The target is a RelE family toxin from a type II toxin-antitoxin system of Rothia nasimurium, possibly one domain of the full protein. The binder is a nanobody, numbered sequentially along its chain rather than by an antibody scheme.

Target sequence: MAYKVTLSRQAEKFLDRLLVGDRNSALDIHRALKELAENPRPIGSQKLEGSKNSYRIKVKVYRVLYRIDGDRIVVEVFKIGHRREVYRGL

Starting nanobody: QVQLVESGGGLVQAGGSLRLSCAASGSISDYIFVGWYRQAPGKQRELVAAIIIGRAERYADSVKGRFTLSRDNAKNTVYLQMNSLKPEDTAVYYCNVVDDDDYWGQGTQVTVSS

Backbone model:
């Protein structure tokens, strides 16, 4: 069962900038998003501490933060960023 | 394996139109990224237009409203309709398709005369 993957405005803007500045990493993140559509809990995903339904996956130095909505069959990517910055404000 | 062949480039007067085609040897509906880049002499290659899985179509700001990306799955072909062409659009245009691998066409020259 394939999930629909949606991106927040922050995630879209980050990927747009990354596609210009580090194309290979941007492509790797898009490959990882395609995999999330097929399996929203891949090996290496980790639930965020203190959250009910938020997770993260790692792609090189970047992190993809997302929520799983099983009722709507949706993965909502709410933040993408560098590992040193992505967790701020959570 | 995917092989990409671009066509449709050429010389056109400013304000004119061209349609670029990119024929793929494999199905393009399964790719995460399908689109066009361009490179002018002395400049870096830049994204022009793309269909990206799970996202709305992306266009460079400089071409929005003038260029339209489309595809014909029966022919495994991607098109770039370029209207209202400007001398600044002069470049080699490359078709790009990405799955697990990153495929590029050979490029087709577009020259827009003033």
């Amino acid at each position: 069962m394939a999930y629909k993957v949606t991106l927040s405005r922050q995630a879209e803007k980050f990927l747009d900038r990354l596609l210009v500045g580090d194309r290979n990493s941007a492509l790797d993140i898009h490959r990882a998003l395609k995999e999330l559509a097929e399996n929203p809990r891949p090996i290496g995903s980790q639930k965020l501490e203190g959250s009910k339904n938020s997770y993260r996956i790692k792609v090189k130095v970047y992190r993809v933060l997302y929520r799983i909505d099983g009722d709507r069959i949706v993965v909502e990517v709410f933040k993408i960023g560098h590992r040193r910055e992505v967790y701020r404000g959570l | 394996q995917v092989q990409l062949v671009e066509s449709g480039g050429g010389l056109v007067q400013a304000g004119g139109s061209l349609r670029l085609s990119c024929a793929a040897s494999g199905s393009i509906s399964d790719y995460i990224f399908v689109g066009w880049y361009r490179q002018a002499p002395g400049k870096q290659r830049e994204l022009v237009a793309a269909i990206i899985i799970g996202r709305a179509e992306r266009y460079a700001d400089s071409v929005k409203g003038r260029f339209t990306l489309s595809r014909d799955n029966a022919k495994n072909t991607v098109y770039l309709q370029m209207n209202s062409l400007k001398p600044e659009d002069t470049a080699v245009y490359y078709c790009n398709v990405v799955d697990d691998d990153d495929y590029w066409g050979q490029g087709t020259q577009v020259t827009v005369s003033s």

The site is mostly helical. The target presents acidic Glu12 and Asp16, nonpolar Leu15, Leu19 and Leu27, polar His30, and basic Arg23, Arg31 and Lys34, with Leu7 contributed by a strand. All structures and binding effects described here are computed, and none is measured. Each design makes one substitution in the running best, initially the starting nanobody.

V98L, in CDR3, is strongly disfavored by the calculation. The binder's Val98 packs against target Leu27, but with leucine there the complex has no reliable pose. Both side chains are nonpolar, so the likely difficulty is fitting a larger one into this space. The starting nanobody remains the running best.

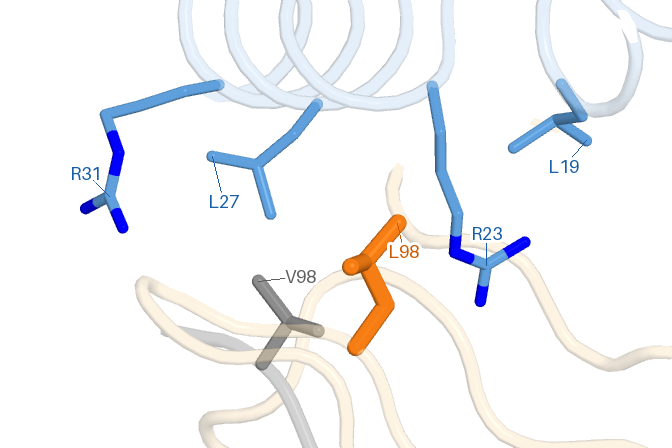
V98L near target Leu19, Arg23, Leu27 and Arg31, with the old side chain gray, the new one orange and target residues blue. Each close-up shows one of several predicted models, with close polar atoms joined by dashes; the text goes by what most predictions agree on, which may be fewer bonds.

With D102I, also in CDR3, predicted affinity is much lower. The binder's Asp102 forms a salt bridge with target Arg23, whereas the isoleucine design cannot be placed with confidence. Removing the arginine's negatively charged partner is a plausible cause, and Asp102 stays.

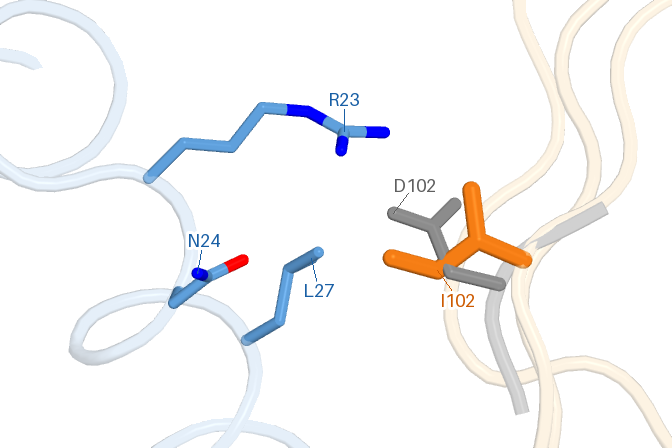
D102I beside target Arg23, Asn24 and Leu27.

F33M, in CDR1, makes computed binding go up. The binder's Phe33 lies against target Leu19 and Leu27. Methionine keeps only the Leu19 contact, and binder Arg55 loses its salt bridge to target Glu12. These losses do not explain the gain, though a flexible nonpolar chain may suit the leucine surface better than a rigid ring. This design becomes the running best.

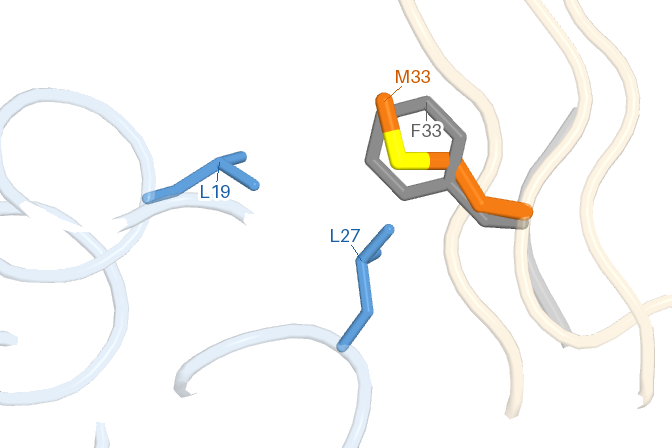
F33M with target Leu19 and Leu27.

I52L, in CDR2, is expected to help. The binder's Ile52 packs on target His30, and leucine, branching farther from the backbone, also reaches Leu19. Elsewhere, binder Met33 gains target Leu27, framework Leu47 meets Leu19, and Arg55 recovers its Glu12 salt bridge. Binder Ile32 loses its packing on Lys34, as does Arg55 on Glu12. Closer seating on the target's leucines may account for the gain, and Leu52 joins Met33 in the running best.

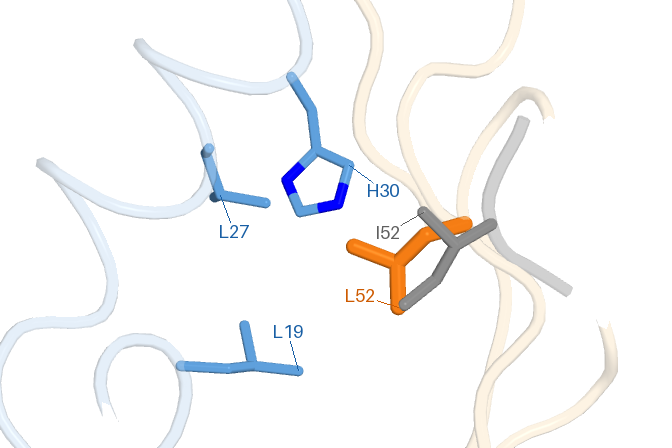
I52L with target Leu19, Leu27 and His30.

For I53E, next door in CDR2, computed binding goes down sharply. The binder's Ile53 rests against target Lys34. Glutamate could in principle pair with that lysine, yet no dependable pose emerges. The contact probably relies on the lysine's hydrocarbon stem, which a nonpolar side chain suits better. Ile53 is kept.

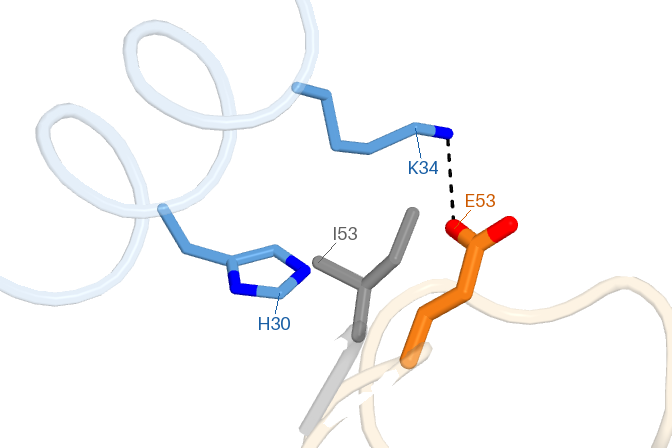
I53E near target His30 and Lys34.

D99L, in CDR3, is favored by the calculation. The binder's Asp99 makes a backbone hydrogen bond to target Arg31, while leucine only grazes that residue. The contacts leave the improvement unexplained, and an effect on the loop's shape is only a guess. The running best now carries F33M, I52L and D99L.

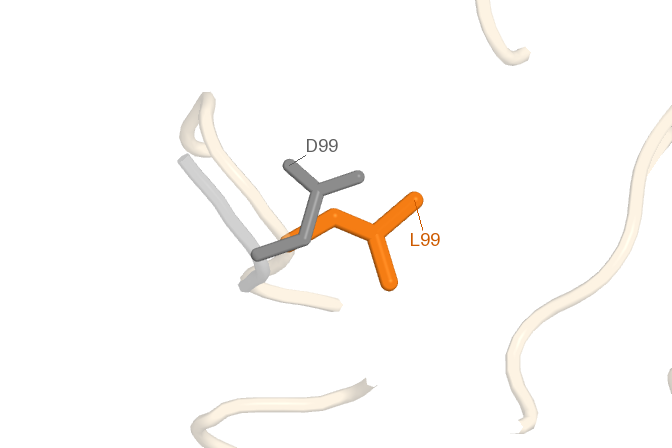
D99L, with no target residue close enough to be drawn.

Predicted affinity is far lower with R55N, in CDR2. In the running best, binder Arg55 forms salt bridges with target Glu12 and Asp16, hydrogen bonds to His30 and the Glu12 backbone, and packs on Leu7, Leu15 and His30. Asparagine holds no stable contact, apparently lacking both the reach and the charge. Binder Ile32 picks up His30 and Lys34 without making up the difference, so Arg55 stays.

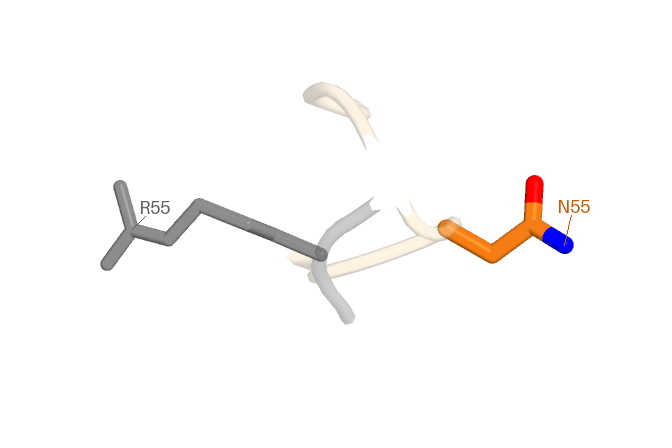
R55N with the old binder laid onto the new pose and no target residue close enough to be drawn.

D102E, in CDR3, leaves computed binding about the same. Glutamate preserves the salt bridge that binder Asp102 makes with target Arg23, although framework Trp104 stops packing on that arginine. Taken with D102I, this suggests that negative charge matters more here than exact length. The running best keeps aspartate.

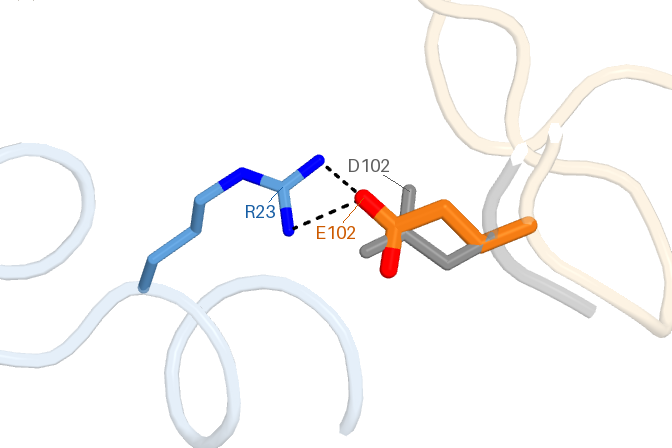
D102E beside target Arg23.

V98Q, in CDR3, is expected to hurt considerably. Glutamine still packs on target Leu27, as the binder's valine does, so no lost contact accounts for the drop. A longer side chain ending in a polar amide is probably a poor match for a confined nonpolar spot. The substitution is not carried forward.

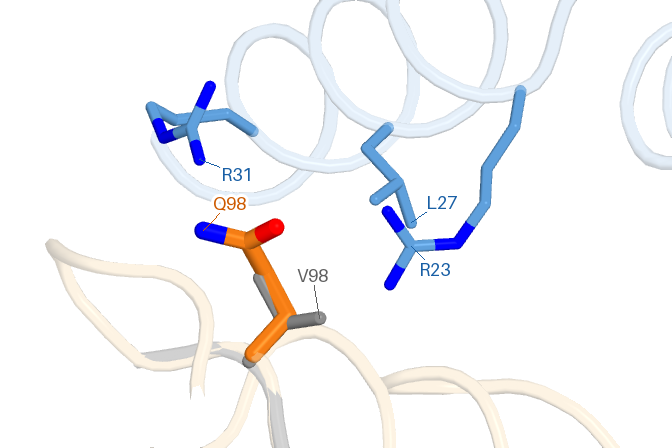
V98Q with target Arg23, Leu27 and Arg31.

The calculation also weighs heavily against V98I. Isoleucine retains valine's branching, its nonpolar character and its contact with target Leu27, adding just one carbon. Leucine, glutamine and isoleucine are all larger than valine, which points to a size limit, though the contacts alone do not show one. Val98 remains in the binder.

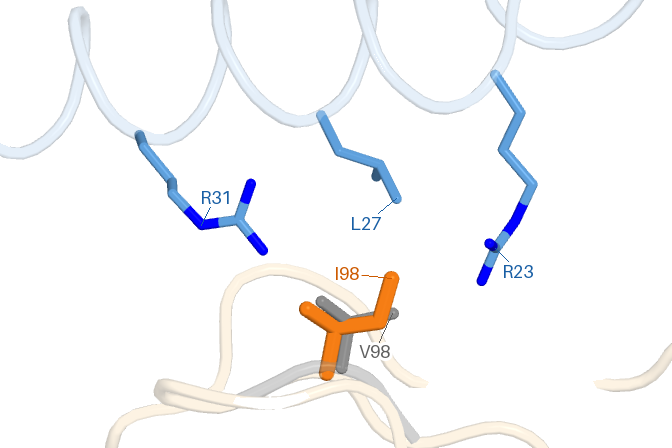
V98I with target Arg23, Leu27 and Arg31.

N96R, at the base of CDR3, sends computed binding steeply down. The binder's Asn96 hydrogen bonds to target Arg23, and the arginine design yields no trustworthy pose. The substitution likely puts bulk and positive charge where the target's own arginine sits, while removing a hydrogen-bond acceptor. The running best is unchanged.

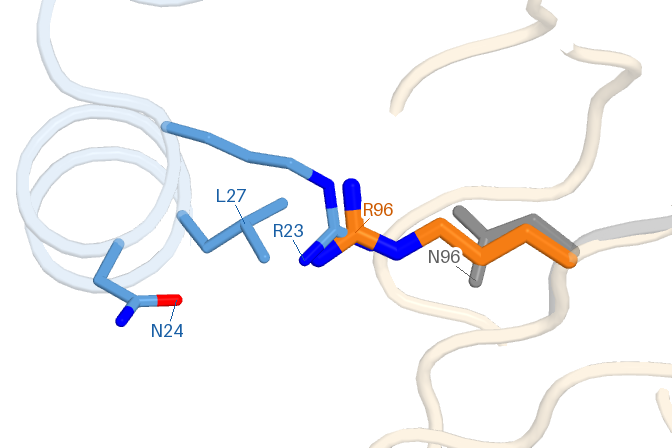
N96R laid onto the earlier design's pose, near target Arg23, Asn24 and Leu27.

With R58G, in CDR2, predicted affinity is much lower. The binder's Arg58 forms a salt bridge with target Asp16, whereas glycine merely brushes Asp16, Leu19 and Val20. Binder Arg55 also loses its salt bridge and hydrogen bond to Glu12, and Ile53 leaves Lys34. New packing appears between binder Met33 and target Arg23, Leu47 and Val20, and Ala50 and Leu19. The pattern suggests that Arg58 helps hold the whole binder in position, and it is retained.

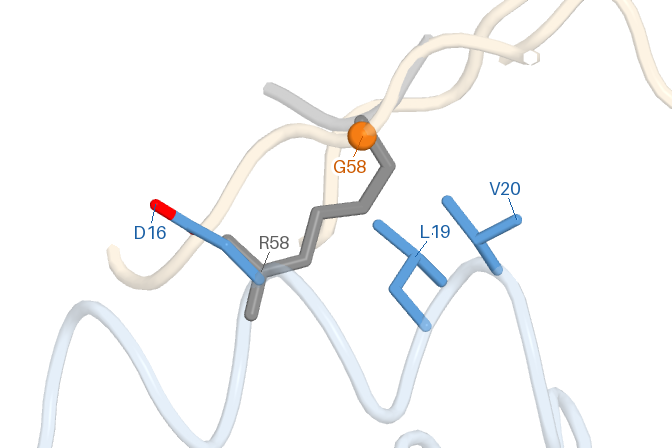
R58G with the old binder laid onto the new pose, near target Asp16, Leu19 and Val20.

L52V, in CDR2, is disfavored by the calculation. In the running best, binder Leu52 packs steadily only on target His30, and valine does likewise. However, binder Arg55 loses its salt bridge and hydrogen bond to Glu12 and its packing on Leu15, resting against Glu12 instead, while Ile32 gains His30 and Lys34. Leucine's shape may support Arg55 better than valine or isoleucine, which both branch near the backbone. Leu52 stays.

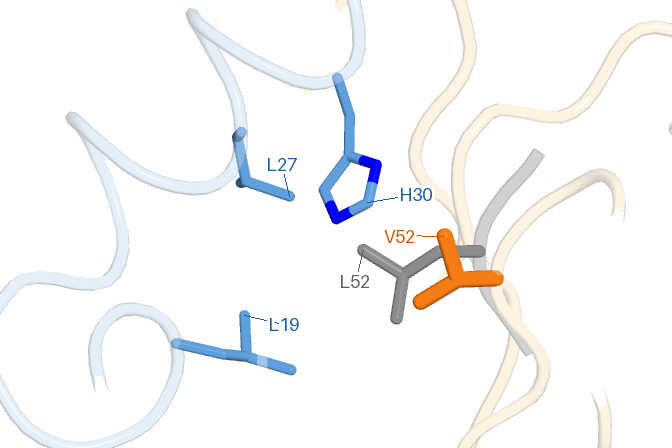
L52V with target Leu19, Leu27 and His30.

Computed binding goes down a long way with M33E, in CDR1. The binder's Met33 covers target Leu19 and Leu27, and the glutamate design has no convincing pose. Phenylalanine and methionine both offer these leucines a nonpolar surface, while a carboxylate would presumably lose its surrounding water for little return. Methionine is kept.

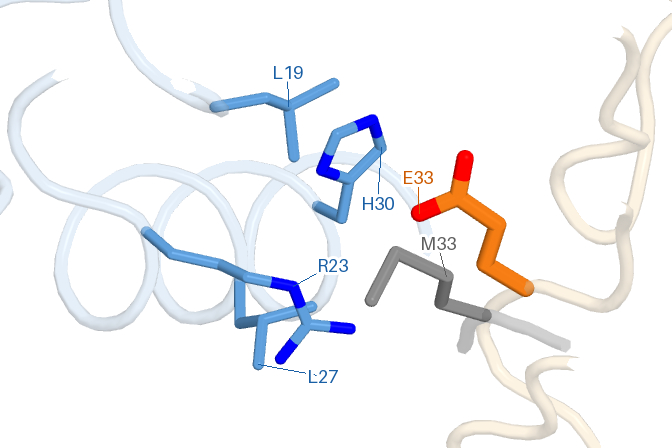
M33E near target Leu19, Arg23, Leu27 and His30.

R55S, in CDR2, is expected to hurt badly. Serine makes only glancing contact with target Leu7, Glu12 and His30, and the salt bridges and hydrogen bonds of binder Arg55 disappear. Binder Ile32 gains His30 and Lys34, and Leu52 gains Leu19. As with asparagine, extra packing elsewhere seems unable to replace a long, positive side chain, so the running best stands.

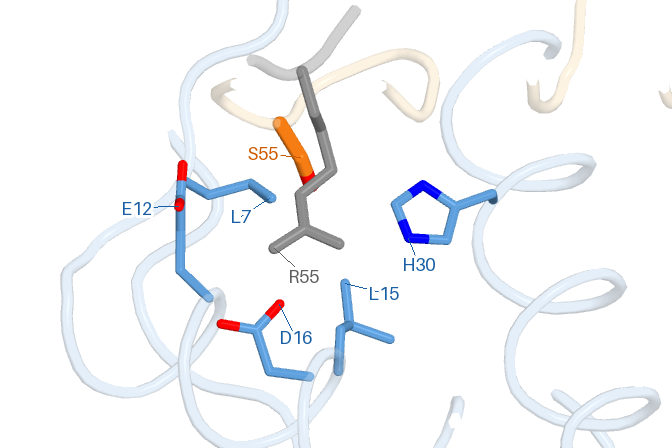
R55S with target Leu7, Glu12, Leu15, Asp16 and His30.

I53V, in CDR2, makes little difference to predicted affinity. Valine packs on target Lys34 as isoleucine does, although binder Arg55 loses its packing on His30. Alongside I53E, this suggests that the position needs nonpolar character but tolerates a smaller side chain. The running best keeps Ile53.

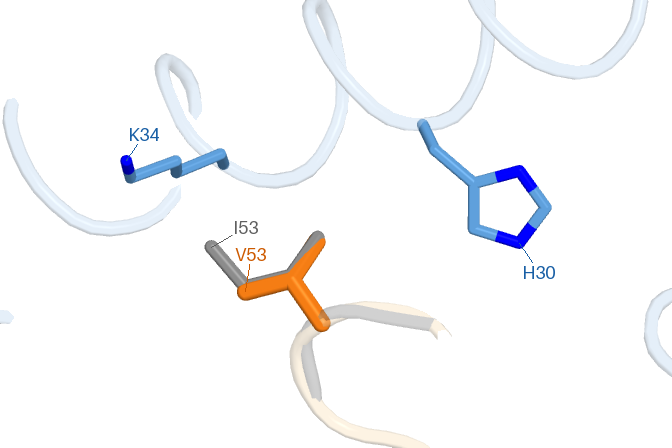
I53V near target His30 and Lys34.

The best design overall carries F33M, I52L and D99L. Its predicted affinity is much higher than that of the starting nanobody, and its interface is modelled with confidence.

Final sequence: QVQLVESGGGLVQAGGSLRLSCAASGSISDYIMVGWYRQAPGKQRELVAAILIGRAERYADSVKGRFTLSRDNAKNTVYLQMNSLKPEDTAVYYCNVVLDDDYWGQGTQVTVSS

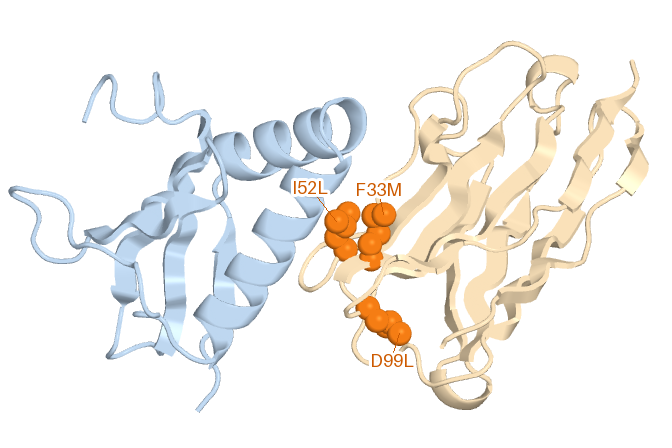
The whole final complex, with the target pale blue, the binder pale orange and the side chains that differ from the start as orange spheres.

Against this target, the predictions favor matched charges around a closely fitted nonpolar patch. Target Glu12 and Asp16 call for long, positive side chains, supplied by binder Arg55 and, at Asp16, Arg58. Target Arg23 is best met by aspartate or glutamate at binder position 102 and the small polar Asn96. Framework Tyr37 also hydrogen bonds to it and Trp104 packs on it, though neither is varied here.

For target Leu19, Leu27 and His30, the calculation prefers methionine at binder position 33, leucine at 52 and valine at 98. Isoleucine or valine at 53 suits target Lys34, and leucine is preferred over aspartate at 99 for reasons the contacts do not reveal. The predictions argue against enlarging Val98, placing glutamate at 33 or 53, putting arginine at 96, removing the charge at 102, and replacing Arg55 or Arg58 with small neutral residues.